A leucine on one of the target's helices sat in the middle of a small cluster of binder side chains, and it is a good landmark for finding our way around this site. The target was a 2Fe-2S iron-sulfur cluster-binding protein from Pseudonocardia, possibly just one domain of it, and the binder was a nanobody of 120 residues. Every structure and every effect on binding described here was computed, and none was measured.

Here is the target: MERSRMAGRIRVLPSGVTFHVADDESVFAAATRQGVRWPSVCQGDCECGVCYMVVEDGADRLNPRSRQEADRLALGLKANEPRARLACRTHLHGDVTVTRRGVRAHG

And here is the starting nanobody: EVQLVESGGGLVQAGGSLRLSCAASGFLSSNSMKTWYRQAPGKEREWVAAIRFNGGTVYADSVKGRFTISRDNSKNTVYLQMNSLKPEDTAVYYCNVINILSEDNAKRYWGQGTQVTVSS

The two are predicted to dock like this:
């Protein structure tokens, strides 16, 4: 079975949750599809900035940050964190590790 | 349980100015995010401007240089000063607050909106 074109696996600290992200979906969309709770109040539409994550490893395997994403990040909790991305706008081109408290699998 | 009430909308001629206010009741954390959105009939809601507690501001390209977001934290109020208004600024303007209590405890609140109409 083909896992996904240009896809990756994401590991989320501190929870340890790991899931696959297909090349045609964002990290947030992949989480939703697989029953992983990712904090958000805009349901993944990238307008709220709550779906942030801090990239610990694999930054070079991510799509480029758009200006809109950067603007949203500048207003959030991680405005002073240069490693921050929005899960709803981040796509993987390989495996990555991020930190985001509050991510958990439904049990 | 935050409630938001917008005011300051109205009818104004092109080139004119309006100042919108959004008063919040209830508790807002020091990290709350305050945003103005707008929605014209038949169009999707559009992000306009945002300010965080520590003063960082961001504007949509269509309003840069014409609109200014500001706040008065002692009154739990955010403002949008709109200058050089154009007919395309016509919309219902909504105040949005994301009250962030912790990294896994955030809730979004919307006001009811205030109509801005810019005549040519």
């Amino acid at each position: 079975m083909e896992r996904s074109r240009m896809a990756g696996r994401i590991r989320v600290l501190p929870s340890g949750v790991t899931f696959h992200v297909a090349d045609d979906e964002s990290v947030f969309a992949a989480a939703t599809r697989q029953g992983v709770r990712w904090p958000s109040v805009c349901q993944g539409d990238c307008e709220c900035g709550v779906c942030y994550m801090v990239v610990e490893d694999g930054a070079d395997r991510l799509n480029p940050r758009s200006r809109q994403e950067a603007d949203r990040l500048a207003l959030g909790l991680k405005a002073n964190e240069p490693r921050a991305r929005l899960a709803c706008r981040t796509h993987l081109h390989g495996d990555v590790t991020v930190t985001r408290r509050g991510v958990r699998a439904h049990g | 349980e935050v409630q938001l009430v917008e005011s300051g909308g109205g009818l104004v001629q092109a080139g004119g100015s309006l100042r919108l206010s959004c008063a919040a009741s209830g508790f807002l954390s020091s990290n709350s995010m305050k945003t103005w959105y707008r929605q014209a009939p038949g169009k999707e809601r559009e992000w306009v401007a945002a300010i965080r507690f520590n003063g960082g501001t961001v504007y949509a390209d269509s309003v840069k240089g014409r609109f200014t977001i500001s706040r008065d934290n002692s009154k739990n109020t955010v403002y949008l000063q709109m200058n050089s208004l154009k007919p395309e600024d016509t919309a219902v303007y909504y105040c949005n607050v994301i009250n962030i209590l912790s990294e896994d405890n955030a809730k979004r609140y919307w006001g009811q909106g205030t109509q801005v109409t810019v005549s040519s």

Numbering runs sequentially along each chain, with no antibody scheme. Our landmark was target Leu75, surrounded by binder Met33 from CDR1 and Ala50, Arg52 and Val58 from CDR2. The binder's CDR3 lay across the target loop carrying Val41, Cys48 and Val50, and reached on to Lys78 and the stretch from Arg100 to Gly102. Each mutant was built on the best design so far and compared with it.

We begin in CDR2 with F53W, which was predicted to be tolerated. Binder Phe53 had no steady contact with the target, and the larger tryptophan only grazed target Gly76. The extra ring apparently found little to rest against, and the starting design stayed in place.

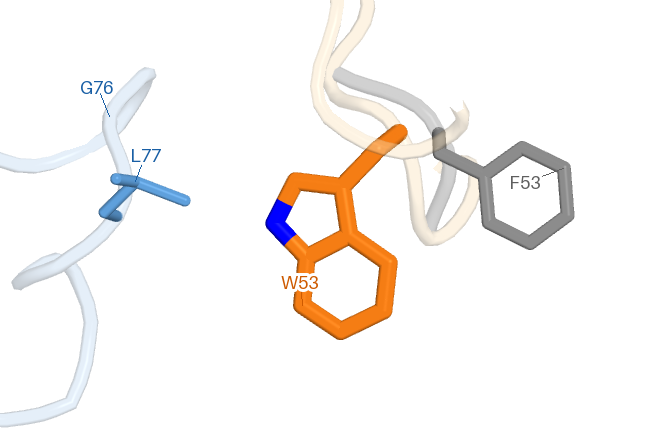
F53W near target Gly76 and Leu77, with the old side chain in gray, the new one in orange and the target's residues in blue. Only one of the repeated predictions is pictured each time, with dashes for its possible hydrogen bonds; the description keeps to bonds found in a majority of the models.

T57Y/I98K was predicted to weaken binding. Binder Thr57 had only brushed target Leu75, while Ile98 in CDR3 had rested against target Val41 and Cys48. The mutant could not be placed reliably, so its contacts were unknown. A charged lysine in that nonpolar patch is a plausible cause, though the tyrosine may have contributed.

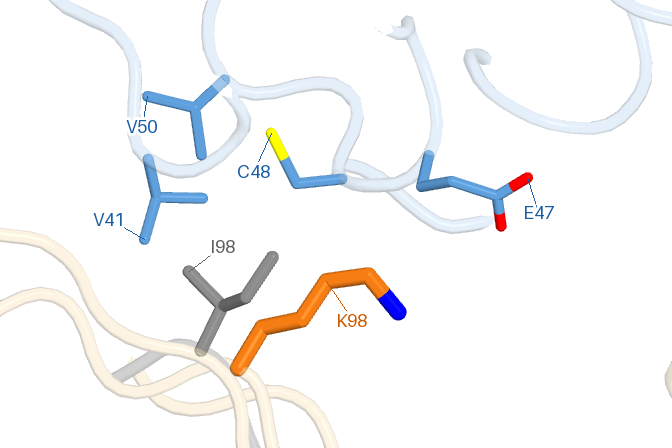
I98K with target Val41, Glu47, Cys48 and Val50.

With E103V, predicted binding was reduced. Binder Glu103 in CDR3 had formed a salt bridge with target Lys78, leaned on Arg101 and made a backbone hydrogen bond to Arg100. Valine gave no dependable model of the complex. It has neither the charge nor the reach of glutamate, which suggests that this basic corner of the target favored an acidic partner.

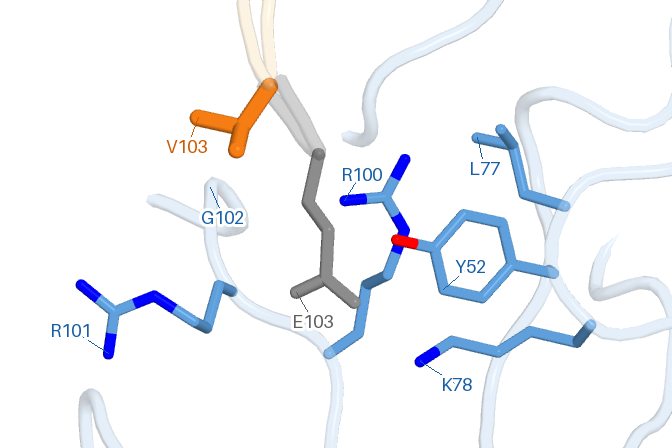
E103V among target Tyr52, Leu77, Lys78, Arg100, Arg101 and Gly102.

D104L/R108F, both in CDR3, made a poorer predicted binder. Binder Asp104 had lain against target Gly102, and Arg108 had hydrogen-bonded to the backbone of target Val41 while touching Val41 and Cys42. Two charged side chains became hydrophobic at once, and the mutant's position was too uncertain to separate their effects.

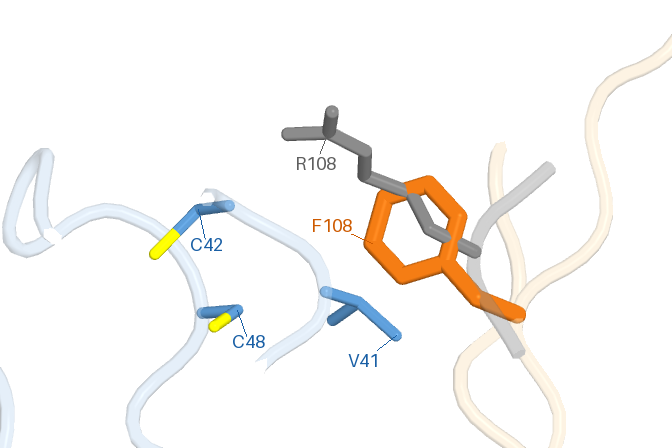
R108F beside target Val41, Cys42 and Cys48.

R52I/R108W scored below the starting design. Binder Arg52 had rested on target Leu75, and Arg108 had held the Val41 backbone. No clear binding arrangement emerged. Tryptophan can donate a hydrogen bond, but from a rigid ring that may not reach the same spot, and the isoleucine could also have been responsible.

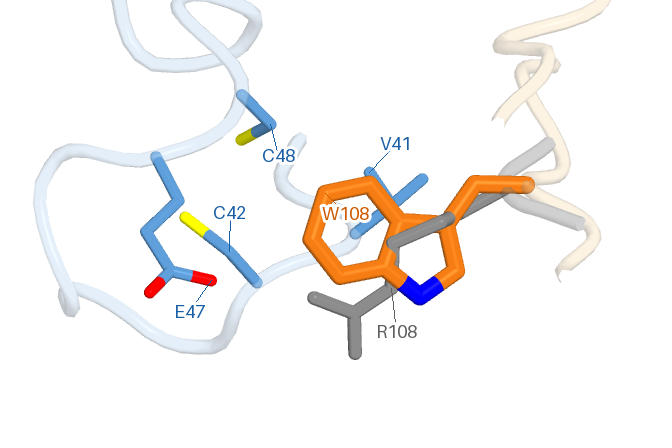
R108W beside target Val41, Cys42, Glu47 and Cys48.

I98T, on its own, was predicted to be damaging. Isoleucine had covered target Val41 and Cys48, whereas threonine left the binder without a convincing placement. Threonine keeps the branched shape but is smaller and carries a hydroxyl, and a polar group probably suited this greasy surface poorly.

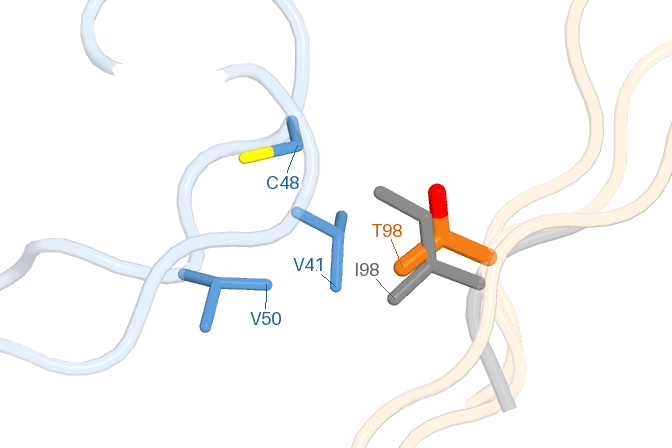
I98T facing target Val41, Cys48 and Val50.

Predicted binding was reduced by R108Y as well. The modelled complex again became uncertain, and this time the loss belonged to binder position 108 alone. Arginine offers a long, flexible stem to lay along target Val41 and a charged tip to bond with its backbone, and tyrosine presumably could not do both.

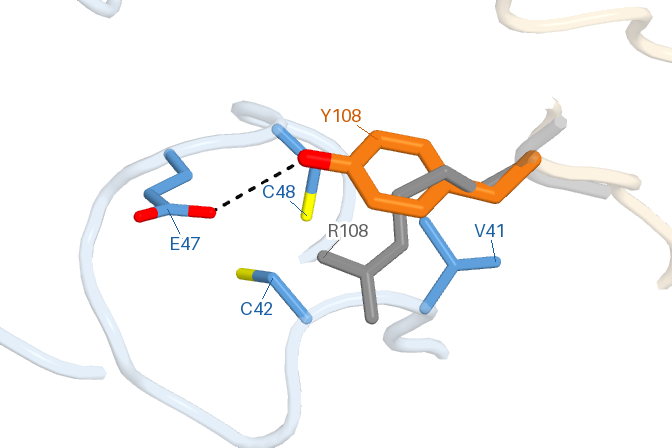
R108Y beside target Val41, Cys42, Glu47 and Cys48.

F53S/V58A left predicted binding essentially unchanged. Binder Ser53, like the phenylalanine before it, made no lasting contact. Val58 had touched target Asp71 and Leu75, and alanine kept only Leu75. The Asp71 contact therefore looked dispensable, at least in this pair, but with no gain neither change was kept.

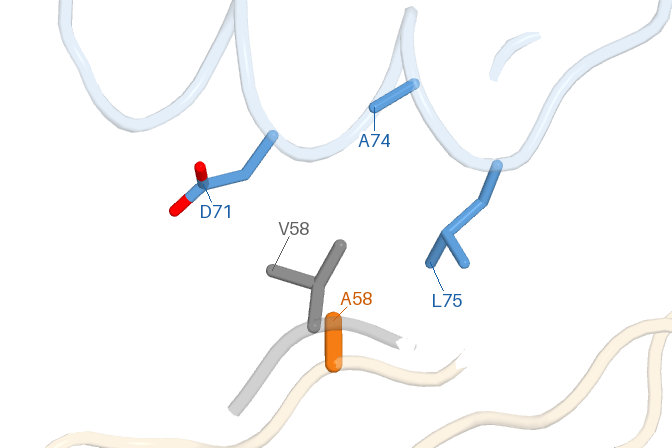
V58A near target Asp71, Ala74 and Leu75.

I51F was predicted to weaken binding. Binder Ile51 in CDR2 had scarcely touched target Leu75, and the mutant had no trustworthy placement, so the contacts do not explain the result. This position usually points into a nanobody's core, where a bulky ring might disturb the neighbors that do meet the target.

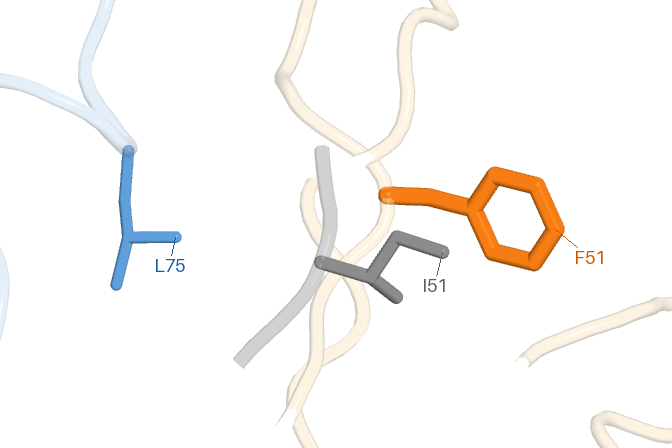
I51F and target Leu75.

I98L/R108H also scored below the starting design. The old residues had both leaned on target Val41, and no reliable contacts could be assigned to the new ones. Leucine moves the branch point of the side chain, and histidine is shorter than arginine and mostly uncharged. Either could have loosened the fit.

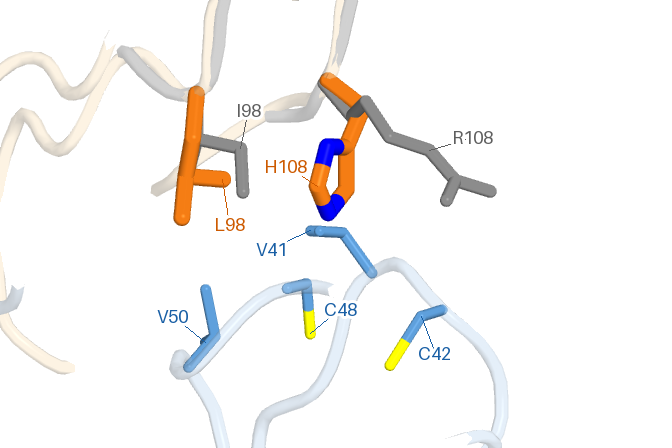
I98L/R108H laid onto the earlier design's pose, with target Val41, Cys42, Cys48 and Val50.

I98V was predicted to be tolerated. The shorter binder side chain gave up target Cys48 but stayed on Val41. Valine is about the size of threonine, so the comparison suggests that nonpolar character mattered more here than length. The starting design, with Ile98, remained the best design so far.

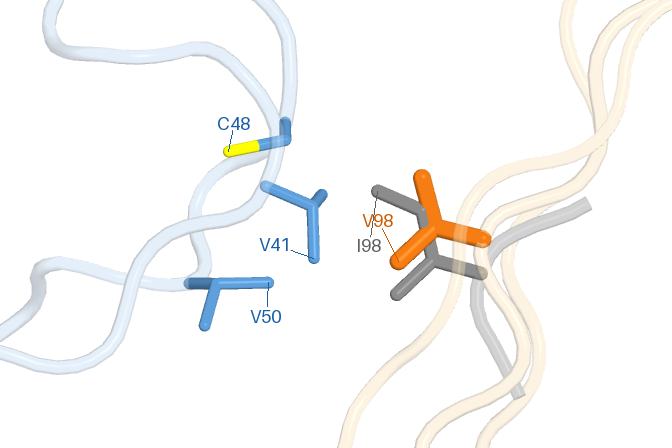
I98V facing target Val41, Cys48 and Val50.

G56V/D104E was predicted to be advantageous. Binder Gly56 in CDR2 had brushed target Leu75, and valine lightly touched Ala74 as well. Glu104 kept the aspartate's contact with target Gly102 and added a hydrogen bond to its backbone, perhaps thanks to its longer reach. Neither change was tested alone, so they share the credit. This mutant became the best design so far.

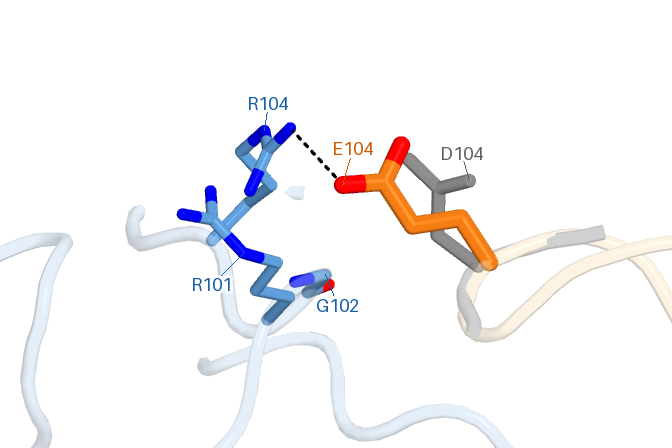
D104E with target Arg101, Gly102 and Arg104.

On that new background, I98L/R108T was a far poorer predicted binder. Binder Ile98 had still covered target Val41 and Cys48, and Arg108 had by then added a salt bridge with target Glu47 to its hold on Val41. The mutant could not be positioned with confidence. A short, neutral threonine could not supply that bridge, although the leucine's share of the loss remained unknown.

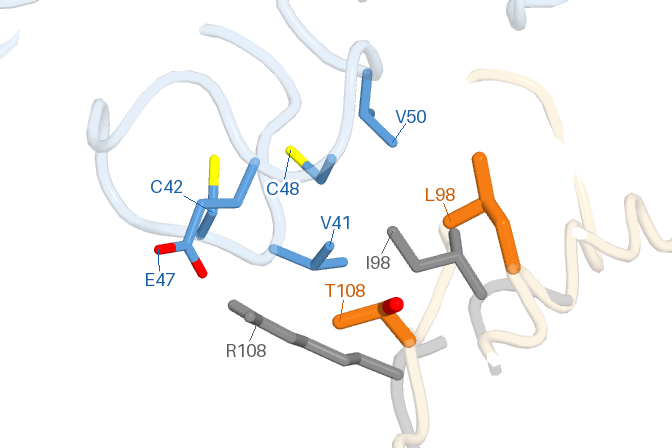
I98L/R108T with target Val41, Cys42, Glu47, Cys48 and Val50.

R52N/A106M was predicted to strengthen binding by a large margin. Binder Arg52 had been resting on target Leu75 and hydrogen-bonding to the backbone of Gly76. Asparagine stayed against Leu75 and bonded to that residue's own backbone instead, a job well suited to a compact amide. In CDR3, Met106 met target Val50 as alanine had, but with more nonpolar surface to offer. Elsewhere, binder Glu104 gained contact with target Arg101, and binder Met33 lost a contact with Cys48. The gain could not be divided between the two changes, and both were carried forward.

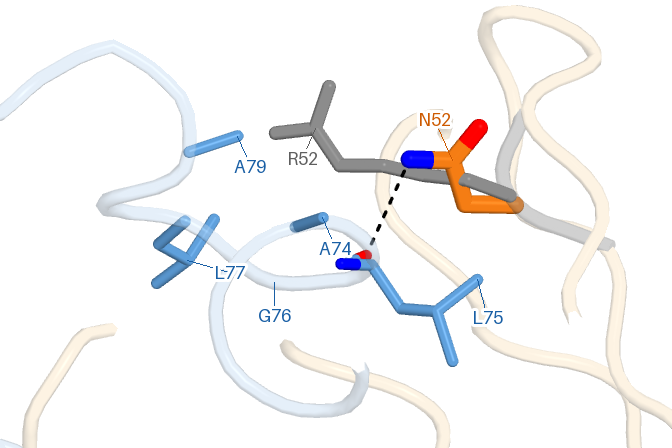
R52N with target Ala74, Leu75, Gly76, Leu77 and Ala79.

V58L/R108K was predicted to be damaging. Binder Leu58 touched target Asp71 and Leu75, just as valine had. Lys108 preserved both the contact with target Val41 and the backbone hydrogen bond, but the salt bridge to Glu47 disappeared. Arginine's broad tip may serve two partners more easily than lysine's amine, though the larger leucine cannot be ruled out as a cause.

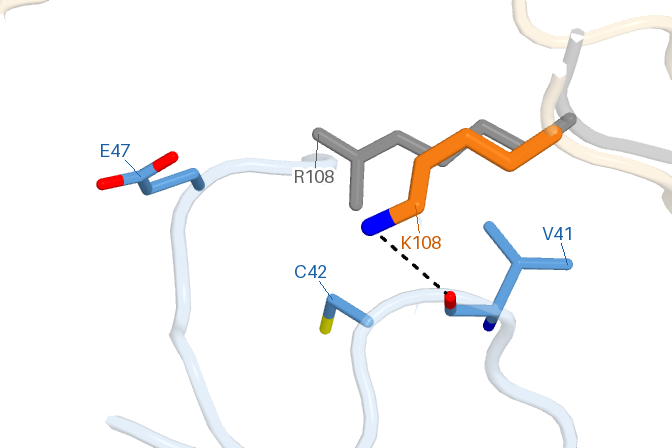
R108K beside target Val41, Cys42 and Glu47.

With M33I, predicted binding was improved. Isoleucine in CDR1 sat against target Leu75 as methionine had, and the new contacts appeared in the framework. Binder Tyr37 now touched and hydrogen-bonded to target Asp45, and binder Trp47 reached target Glu47. The shorter, stiffer side chain may have let this face of the nanobody settle closer. The change joined the best design so far.

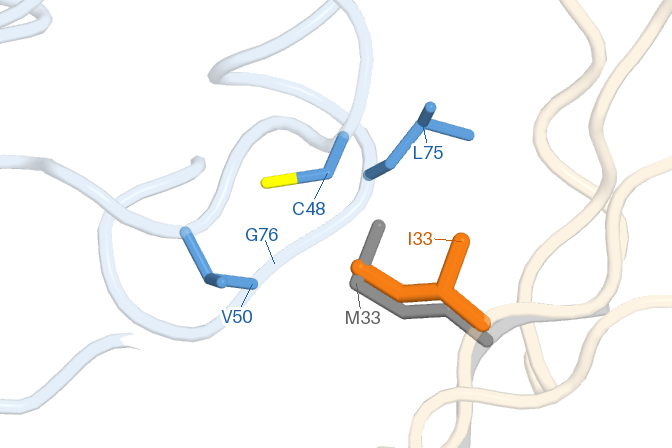
M33I with target Cys48, Val50, Leu75 and Gly76.

K107S was predicted to be tolerated. Binder Lys107 in CDR3 had only skimmed target Val41, and serine did the same. Neither length nor charge seemed to matter much at this position, and the lysine stayed.

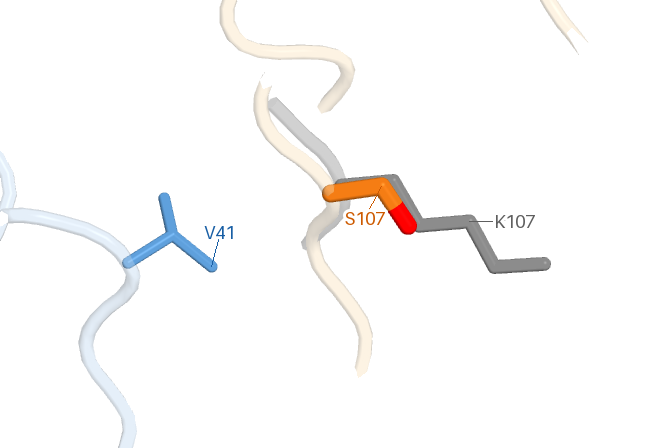
K107S and target Val41.

The best design overall carried M33I/R52N/G56V/D104E/A106M. It was a far better predicted binder than the start, with a confidently modelled interface.

Its sequence was: EVQLVESGGGLVQAGGSLRLSCAASGFLSSNSIKTWYRQAPGKEREWVAAINFNGVTVYADSVKGRFTISRDNSKNTVYLQMNSLKPEDTAVYYCNVINILSEENMKRYWGQGTQVTVSS

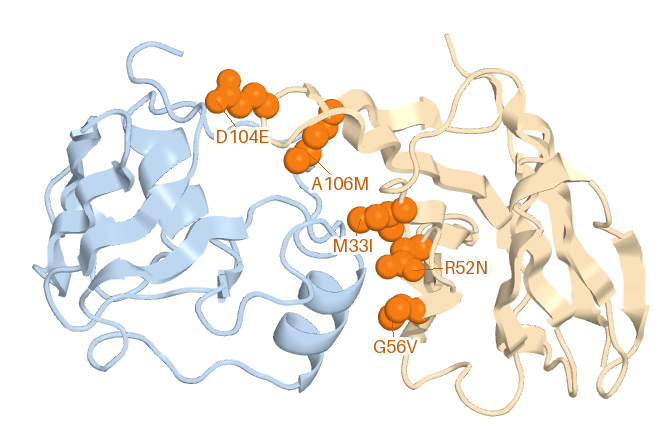
The whole final complex, with the target in pale blue, the binder in pale orange and the side chains that differ from the start as orange spheres.

So what did this target want from a binder? Around target Leu75, the predictions favored compact side chains: binder Ile33, Ala50 and Val58 for nonpolar contact, and Asn52 for a bond to the backbone. Next door, binder Asn31 and Ile100 covered target Leu77. Over target Val41 and Val50, they favored a nonpolar, beta-branched residue at binder position 98, either isoleucine or valine. Met106, which arrived together with Asn52, ended up spanning both target valines and Tyr52.

The charged parts of the site called for complementary partners. In the final model, binder Glu103 formed salt bridges with target Lys78 and Arg101 and hydrogen-bonded to Tyr52, while Glu104 lay against Arg101 and Gly102. Binder Arg108 held the Val41 backbone and paired with target Asp45, which framework Tyr37 also bonded.

The predictions argued against a polar residue at binder position 98, losing the acid at 103 and putting an aromatic ring at 51. Every mutant that replaced Arg108 also scored below its parent, although only tyrosine was tested alone. Positions 53 and 107 accepted changes but offered no gain. Above all, the predictions favored close nonpolar cover for target Leu75 and Val41, flanked by binder Glu103 facing the basic residues and Arg108 facing the acidic loop.